Designing an antibody Fv against a DUF5318 domain-containing protein

The starting design is an antibody Fv, numbered sequentially along each chain: VH: EVQLQESGPSLVKPSQTLSLTCSVTGDLDTLHGVSWIRKFPGNKLEYMGYIESTGDTEYHPSLKSRISITRDTSKNQYYLQLNSVTTEDTATYYCASIKGDVWGAGTTVTVSS VL: DIVLTQSPATLSVTPGDSVSLSCRASQSVGLYLHWYQQKSHESPRLLIKYASFRESGIPSRFSGSGSGTDFTLSINSVETEDFGMYFCQQIDSDPYTFGGGTKLEIK

Its target is a DUF5318 domain-containing protein from Actinomycetota, or possibly one domain of it: MLATVDYTLAKRALLNDVRTGMTSWTDVCDAHPELMRAAKHVGESSRRDCPVCSKTKLRLVTYVYGDGLREENGRVWPLDVGLSMAADRPGSWCYVVEVCVECQWNHLSEAFVARAV

Here is the predicted structure of the unmutated complex.
Amino acid sequence: MLATVDYTLAKRALLNDVRTGMTSWTDVCDAHPELMRAAKHVGESSRRDCPVCSKTKLRLVTYVYGDGLREENGRVWPLDVGLSMAADRPGSWCYVVEVCVECQWNHLSEAFVARAV
Amino acid sequence: EVQLQESGPSLVKPSQTLSLTCSVTGDLDTLHGVSWIRKFPGNKLEYMGYIESTGDTEYHPSLKSRISITRDTSKNQYYLQLNSVTTEDTATYYCASIKGDVWGAGTTVTVSS
Amino acid sequence: DIVLTQSPATLSVTPGDSVSLSCRASQSVGLYLHWYQQKSHESPRLLIKYASFRESGIPSRFSGSGSGTDFTLSINSVETEDFGMYFCQQIDSDPYTFGGGTKLEIK
Repeated sequence: MLATVDYTLAKRALLNDVRTGMTSWTDVCDAHPELMRAAKHVGESSRRDCPVCSKTKLRLVTYVYGDGLREENGRVWPLDVGLSMAADRPGSWCYVVEVCVECQWNHLSEAFVARAV
Repeated sequence: EVQLQESGPSLVKPSQTLSLTCSVTGDLDTLHGVSWIRKFPGNKLEYMGYIESTGDTEYHPSLKSRISITRDTSKNQYYLQLNSVTTEDTATYYCASIKGDVWGAGTTVTVSS
Repeated sequence: DIVLTQSPATLSVTPGDSVSLSCRASQSVGLYLHWYQQKSHESPRLLIKYASFRESGIPSRFSGSGSGTDFTLSINSVETEDFGMYFCQQIDSDPYTFGGGTKLEIK
């Protein structure tokens, strides 16, 4: 039984609030400096344009959480590295975050439980 | 599937500007930007800085006053400019992907009068 | 700047020996450490990323371990093509820095 959460609907709702003026773009383009650094240095490019600024492709970073990770718990990785780490520790959660390195848009893309190989 | 190749002069006089080009071929969508690294005589490596695909740059603090890393996306070229060189800048210069998985062959630059 | 200290500076071995190379950081870099090989007249080649993850195409006799400040590159049963320089690089903090290198040479 795989727990997988797709944040596409939440992302659309938030972007609609930005388009209609219910939420300021500065409230959604607020990536923490540590997340920006992670996106630039660790992140992998996706094929998707930033939904706010359209200036660049979104970067994806993966956070891995789990009881067996100790000091690596909650640290950031490229997807392939994060999945490999989590595969050694069944039941770990992977959180994939999209980030725009131009305007600081950020949002969860998906979350899932890593399976043992 | 990405290839990098350095080009430029092999000899530069002291106080002049060193200018090198990194030409990129292959799958450009996977390239996040380019780093410049140099190897001194004696096998010491120095990370000089990078330009990220957004145009953002970071430079080694010791070089910040005289280094410029730029790009021309229409030509798929990246450039290193190092002003006011001295004999201490004699090295082999490499361009590489920011992730470090692809490197050019390197170009040796001697600074001598 | 984060200083990476590699030891030993030179390691003389016979093909078939197993060896370990040390990289120590002046402050914690977590797992944000890479290992490179550079043979004579070649450019550096990424071997190990993020302390322990072998780059595609790298033989399984190469492995990395460690975290924080203490890192090890291990080569199980050294082959003749393995002789050359080995460098660690931290990517935790700007500016990125390299270690001084370990020369692996034939005895």

Nothing here is measured; all structures and binding outcomes are computational predictions. Binder residues are marked heavy or light, and unmarked residues belong to the target.

Heavy H32 lies against E44 and R59 and hydrogen-bonds to S45. In CDR-H2, heavy E52 and heavy S53 engage R59, heavy T54 touches V101 and E102, and heavy D56 forms a salt bridge with K40. Heavy Y50 and light Y96 both hydrogen-bond to H41. Light L31, light Y32 and light Y50 gather around W77, light F53 rests on V81 and S84, and light K49 pairs with D80. Each trial modifies the parent, the best design so far.

1. What does light I91E do in CDR-L3? Prediction: the variant scores far below the parent. Light I91 has no lasting target contact, yet with glutamate the complex cannot be modelled reliably. The contacts do not explain this, though a charge replacing a hydrophobic side chain might disturb the antibody's own packing.

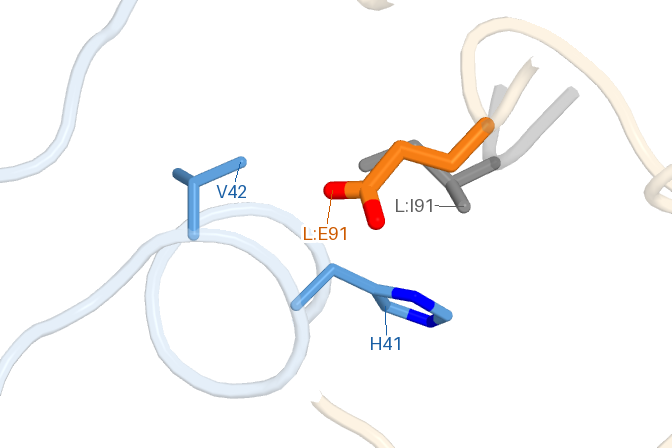
Light I91E near H41 and V42, with the old side chain gray, the new one orange and target residues blue. In every panel, a dashed line is a polar contact in that particular model; only those that persist from model to model count as bonds in the text.

2. How does heavy H32N fare in CDR-H1? Prediction: it is computed to be favorable, and the variant becomes the parent. Where histidine meets E44, S45 and R59, asparagine lies against K40 and hydrogen-bonds to R59 and the backbone of K40 and G43. Its compact amide, both donor and acceptor, probably suits this stretch of main chain. Neighbors adjust too, with heavy E52 leaving R59 for K40 and H41.

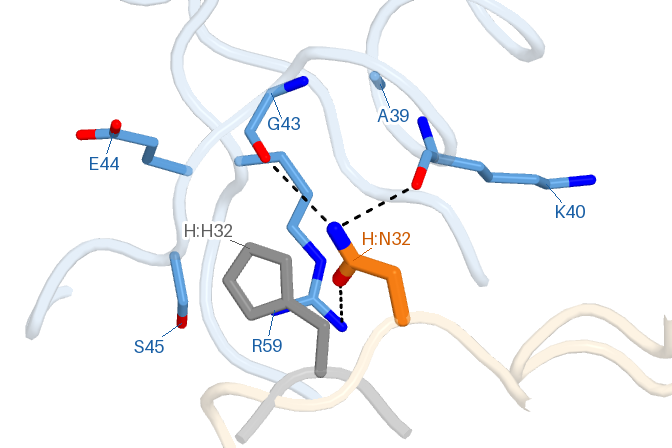
Heavy H32N with K40, G43, E44, S45 and R59.

3. What follows from light Y32Q in CDR-L1? Prediction: the variant is expected to bind more tightly and is carried forward. Tyrosine lies against R75 and W77 and hydrogen-bonds to the V76 backbone, whereas glutamine only grazes R75 and W77. The benefit may be indirect, since heavy D27 and heavy D29 gain salt bridges with R47 and heavy N32 settles against H41.

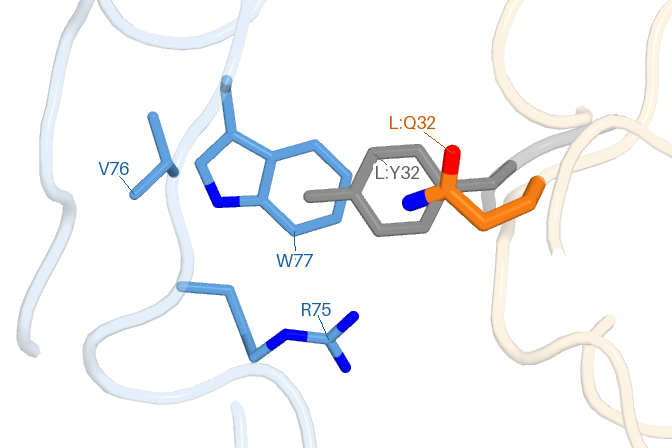
Light Y32Q with R75, V76 and W77.

4. What happens with light F53D in CDR-L2? Prediction: modelled binding is weaker, so the parent stays. Phenylalanine covers V81, S84 and M85 on a target helix. Aspartate keeps V81 and hydrogen-bonds to S84, but loses M85 and sits close to D80. Repulsion between the acids and reduced nonpolar contact probably outweigh the new bond.

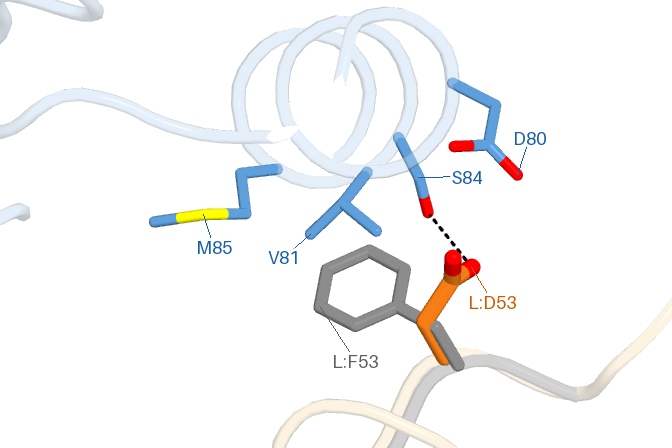
Light F53D with D80, V81, S84 and M85.

5. Does light L31M in CDR-L1 make a difference? Prediction: computed binding is about the same, and leucine stays. Both side chains rest against E72 and W77, suggesting that either hydrophobic residue can fill this spot. Heavy E52 loses its K40 salt bridge without evident cost.

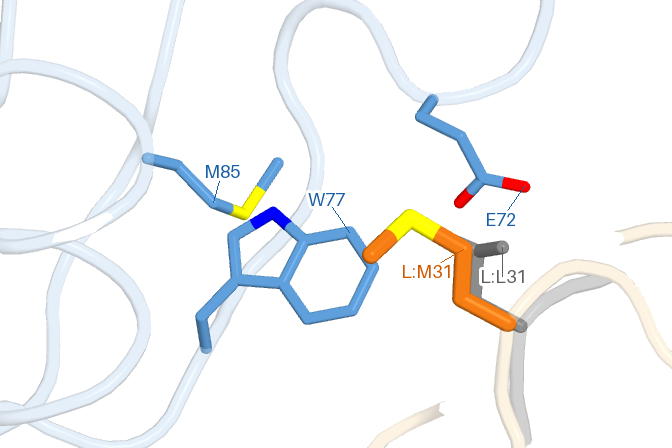
Light L31M with E72, W77 and M85.

6. What if heavy N32H restores histidine in the current parent? Prediction: the substitution is computed to be strongly unfavorable. Asparagine here hydrogen-bonds to the backbone of A39, K40 and G43; histidine keeps only the G43 bond and adds one to R59. The salt bridges to R47 also disappear. The ring seems less able to follow the target's main chain.

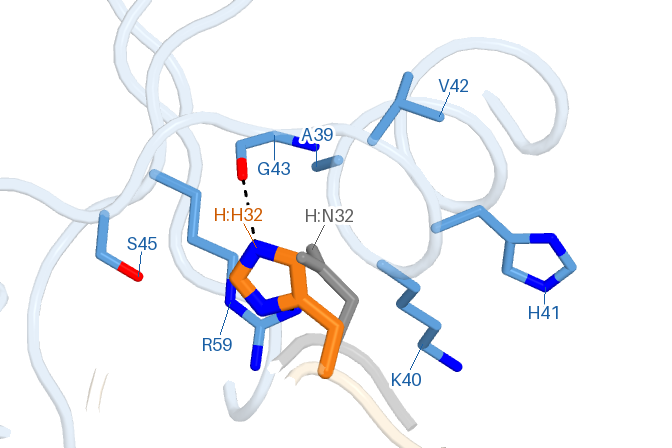
Heavy N32H with A39, K40, H41, G43 and R59.

7. How does heavy L31Q, next door in CDR-H1, compare? Prediction: it scores far below the parent. Leucine only brushes R59, while the glutamine residue hydrogen-bonds to it through its own backbone. The R47 salt bridges are lost, as is the contact of heavy K99 with V42. Leucine may matter by holding the loop in shape.

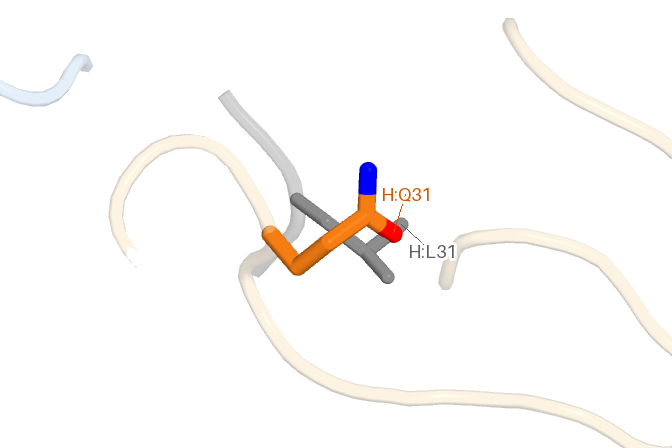
Heavy L31Q, with no target residue close enough to be drawn.

8. What does light Y50R do in CDR-L2? Prediction: modelled binding is much weaker. Tyrosine nestles against W77, P78 and V81, and with arginine no dependable binding arrangement emerges. This largely nonpolar patch plausibly suits a flat aromatic ring better than a flexible, charged chain.

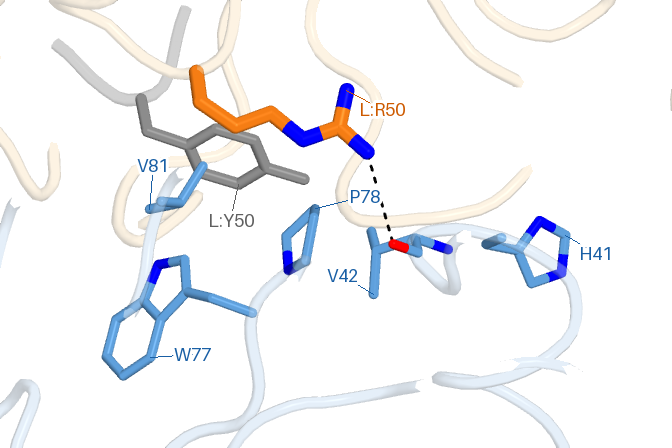
Light Y50R with H41, V42, W77, P78 and V81.

9. What comes of combining heavy L28T, light F53Y and light D94E? Prediction: computed binding is stronger, and all three enter the parent. Light Y53 covers V81, S84 and M85 as phenylalanine does. Light E94 in CDR-L3 gives up aspartate's salt bridge with R37, and heavy position 28 in CDR-H1 has no stable contact either way. These contacts do not explain the gain, and no single substitution can be credited.

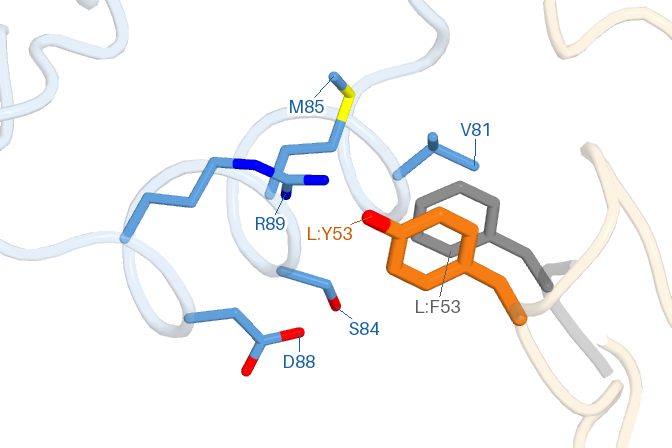
Light F53Y with V81, S84, M85, D88 and R89.

10. What is the effect of light D92S in CDR-L3? Prediction: it scores about level with the parent and is not kept. Neither aspartate nor serine engages the target consistently, so this charge appears to matter little.

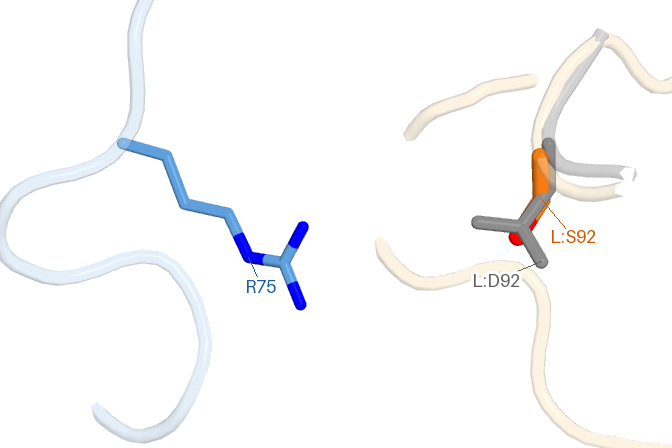
Light D92S with R75.

11. How does light Y50R fare in the updated parent? Prediction: the variant is again expected to bind far more weakly. The parent's tyrosine still meets W77, P78 and V81, and the arginine variant cannot be placed with confidence. The preference for tyrosine thus survives the change at nearby light position 53.

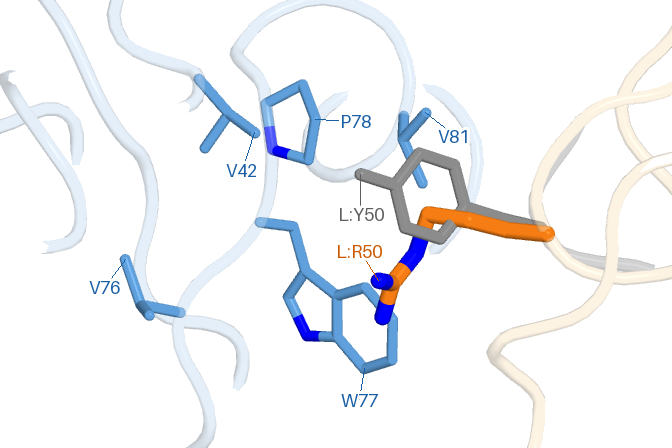
Light Y50R, laid onto the earlier design's pose, with W77, P78 and V81.

12. What happens with heavy N32S? Prediction: it is computed to be very unfavorable. Asparagine bonds to the K40 and G43 backbone and fits against H41 and V42; serine merely skims R59. Heavy I98 and heavy K99 lose contacts with H41 and V42 respectively, and light Y96 loses its H41 hydrogen bond. Serine is probably too short, just as histidine may be too bulky.

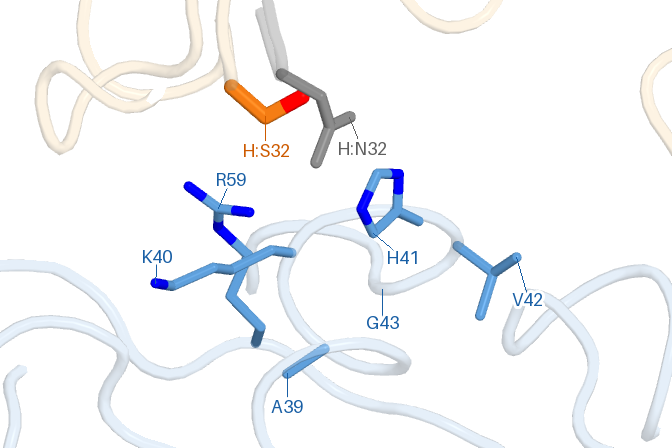
Heavy N32S with K40, H41, V42, G43 and R59.

13. How do heavy N32H, heavy E52D and light Y53F behave together? Prediction: they score far below the parent. Histidine trades the backbone bonds for S45 and R59. Heavy E52 lies along K40 and hydrogen-bonds to H41, but the shorter aspartate scarcely reaches either. Light F53 keeps V81 and S84 without M85. Trial 6 makes histidine a likely contributor, though the shares cannot be separated here.

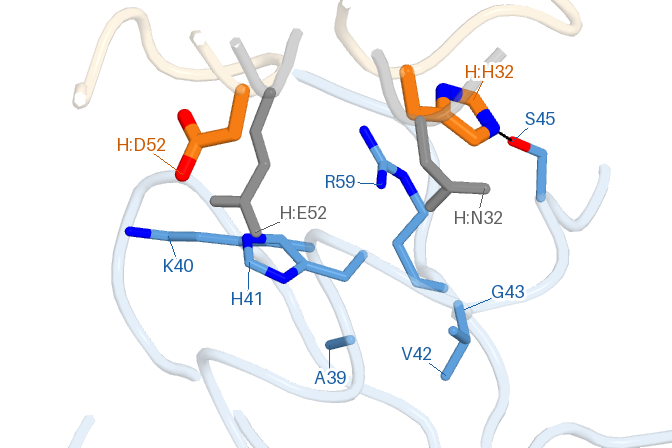
Heavy N32H and heavy E52D with K40, H41, G43, S45 and R59.

14. What about heavy D27G, heavy E52D and light Q32L? Prediction: the combination is expected to bind more weakly. Heavy position 27 has no persistent contact before or after, and light L32 grazes R75 and W77 as glutamine does. Heavy D52 again falls short of K40 and H41, while light Y96 shifts its hydrogen bond from H41 to R37. A looser hold on H41 is one possible cause.

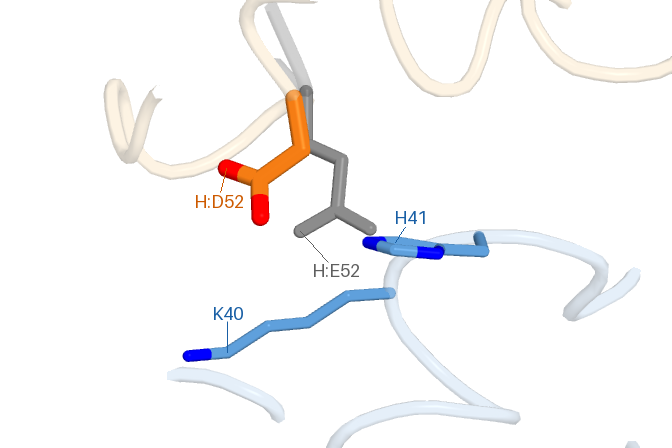
Heavy E52D with K40 and H41.

15. Where do heavy E52D, heavy E58Y and light Y53H lead? Prediction: modelled binding is weaker. Heavy D52 and light Y96 again lack the H41 hydrogen bonds, and heavy position 58 has no steady partner with either residue. Light H53 retains V81 but loses S84 and M85. Both the H41 losses and the smaller ring may contribute.

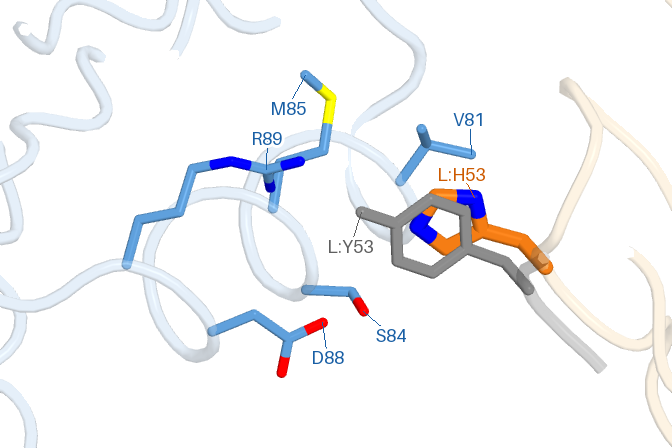
Light Y53H with V81, S84 and M85.

16. What results from heavy S53D, heavy D56F and light Y50Q? Prediction: the set is computed to be strongly unfavorable. In the parent, heavy S53 hydrogen-bonds to R59, heavy D56 pairs with K40, and light Y50 covers W77, P78 and V81. The variant yields no trustworthy complex, so its contacts are unknown. Removing either the salt bridge or the tyrosine ring could be costly.

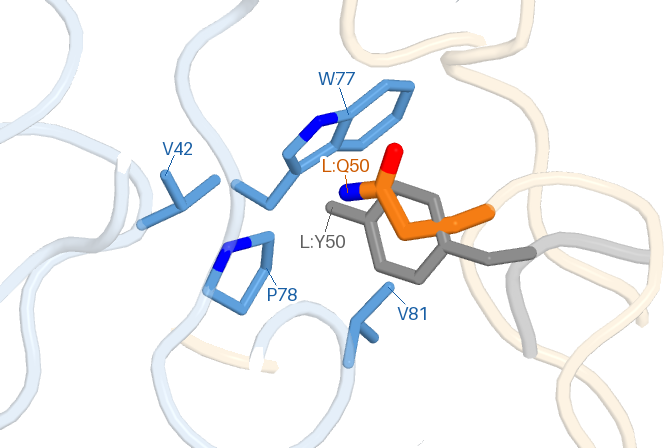
Light Y50Q with V42, W77, P78 and V81.

17. How do heavy D29E, light Y53F and light E55V fare? Prediction: the variant scores far below the parent. Heavy E29 loses aspartate's faint touch on S45, light F53 exchanges M85 for D80, and light position 55 remains without a stable contact. Heavy N32 also loses its K40 backbone bond and H41 contact, suggesting a wider shift that cannot be assigned to one substitution.

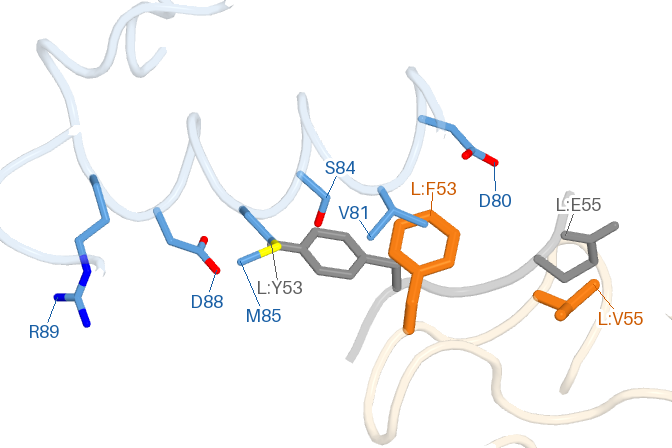
Light Y53F and light E55V with D80, V81, S84 and M85.

The best design comes from trial 9 and carries heavy L28T, heavy H32N, light Y32Q, light F53Y and light D94E. Its interface is modelled with confidence, and its predicted binding is far stronger than the starting design's.

Its sequence is: VH: EVQLQESGPSLVKPSQTLSLTCSVTGDTDTLNGVSWIRKFPGNKLEYMGYIESTGDTEYHPSLKSRISITRDTSKNQYYLQLNSVTTEDTATYYCASIKGDVWGAGTTVTVSS VL: DIVLTQSPATLSVTPGDSVSLSCRASQSVGLQLHWYQQKSHESPRLLIKYASYRESGIPSRFSGSGSGTDFTLSINSVETEDFGMYFCQQIDSEPYTFGGGTKLEIK

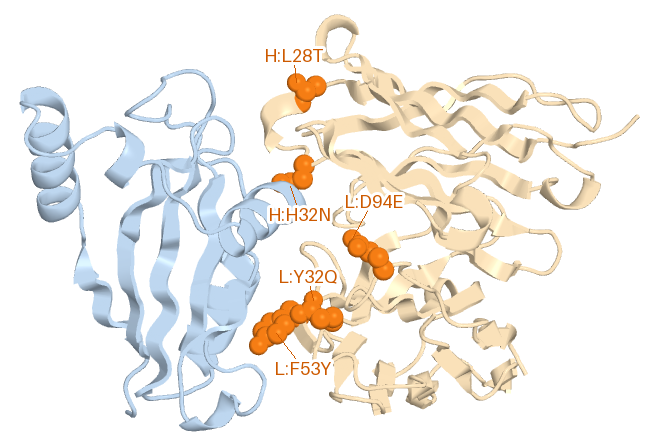
The whole final complex, with the target pale blue, the binder pale orange and side chains that differ from the start as orange spheres.

Against this target, the predictions favor a precise polar fit around K40 to G43. Heavy position 32 calls for asparagine, whose amide reaches the target backbone, over histidine or serine. Heavy E52 and light Y96 hydrogen-bond to H41, supported by heavy D56 at K40 and heavy S53 at R59. Glutamate looks preferable to aspartate at heavy position 52, although that substitution is never tested alone.

Across W77 to M85, the predictions favor aromatic cover, with tyrosine at light position 50 and tyrosine or phenylalanine at light position 53. Light position 31 accepts leucine or methionine, and light position 32 does better with glutamine than tyrosine. They argue against arginine at the W77 patch, an acid beside D80, and polar replacements for heavy L31 and light I91, which appear important despite little direct contact with the target.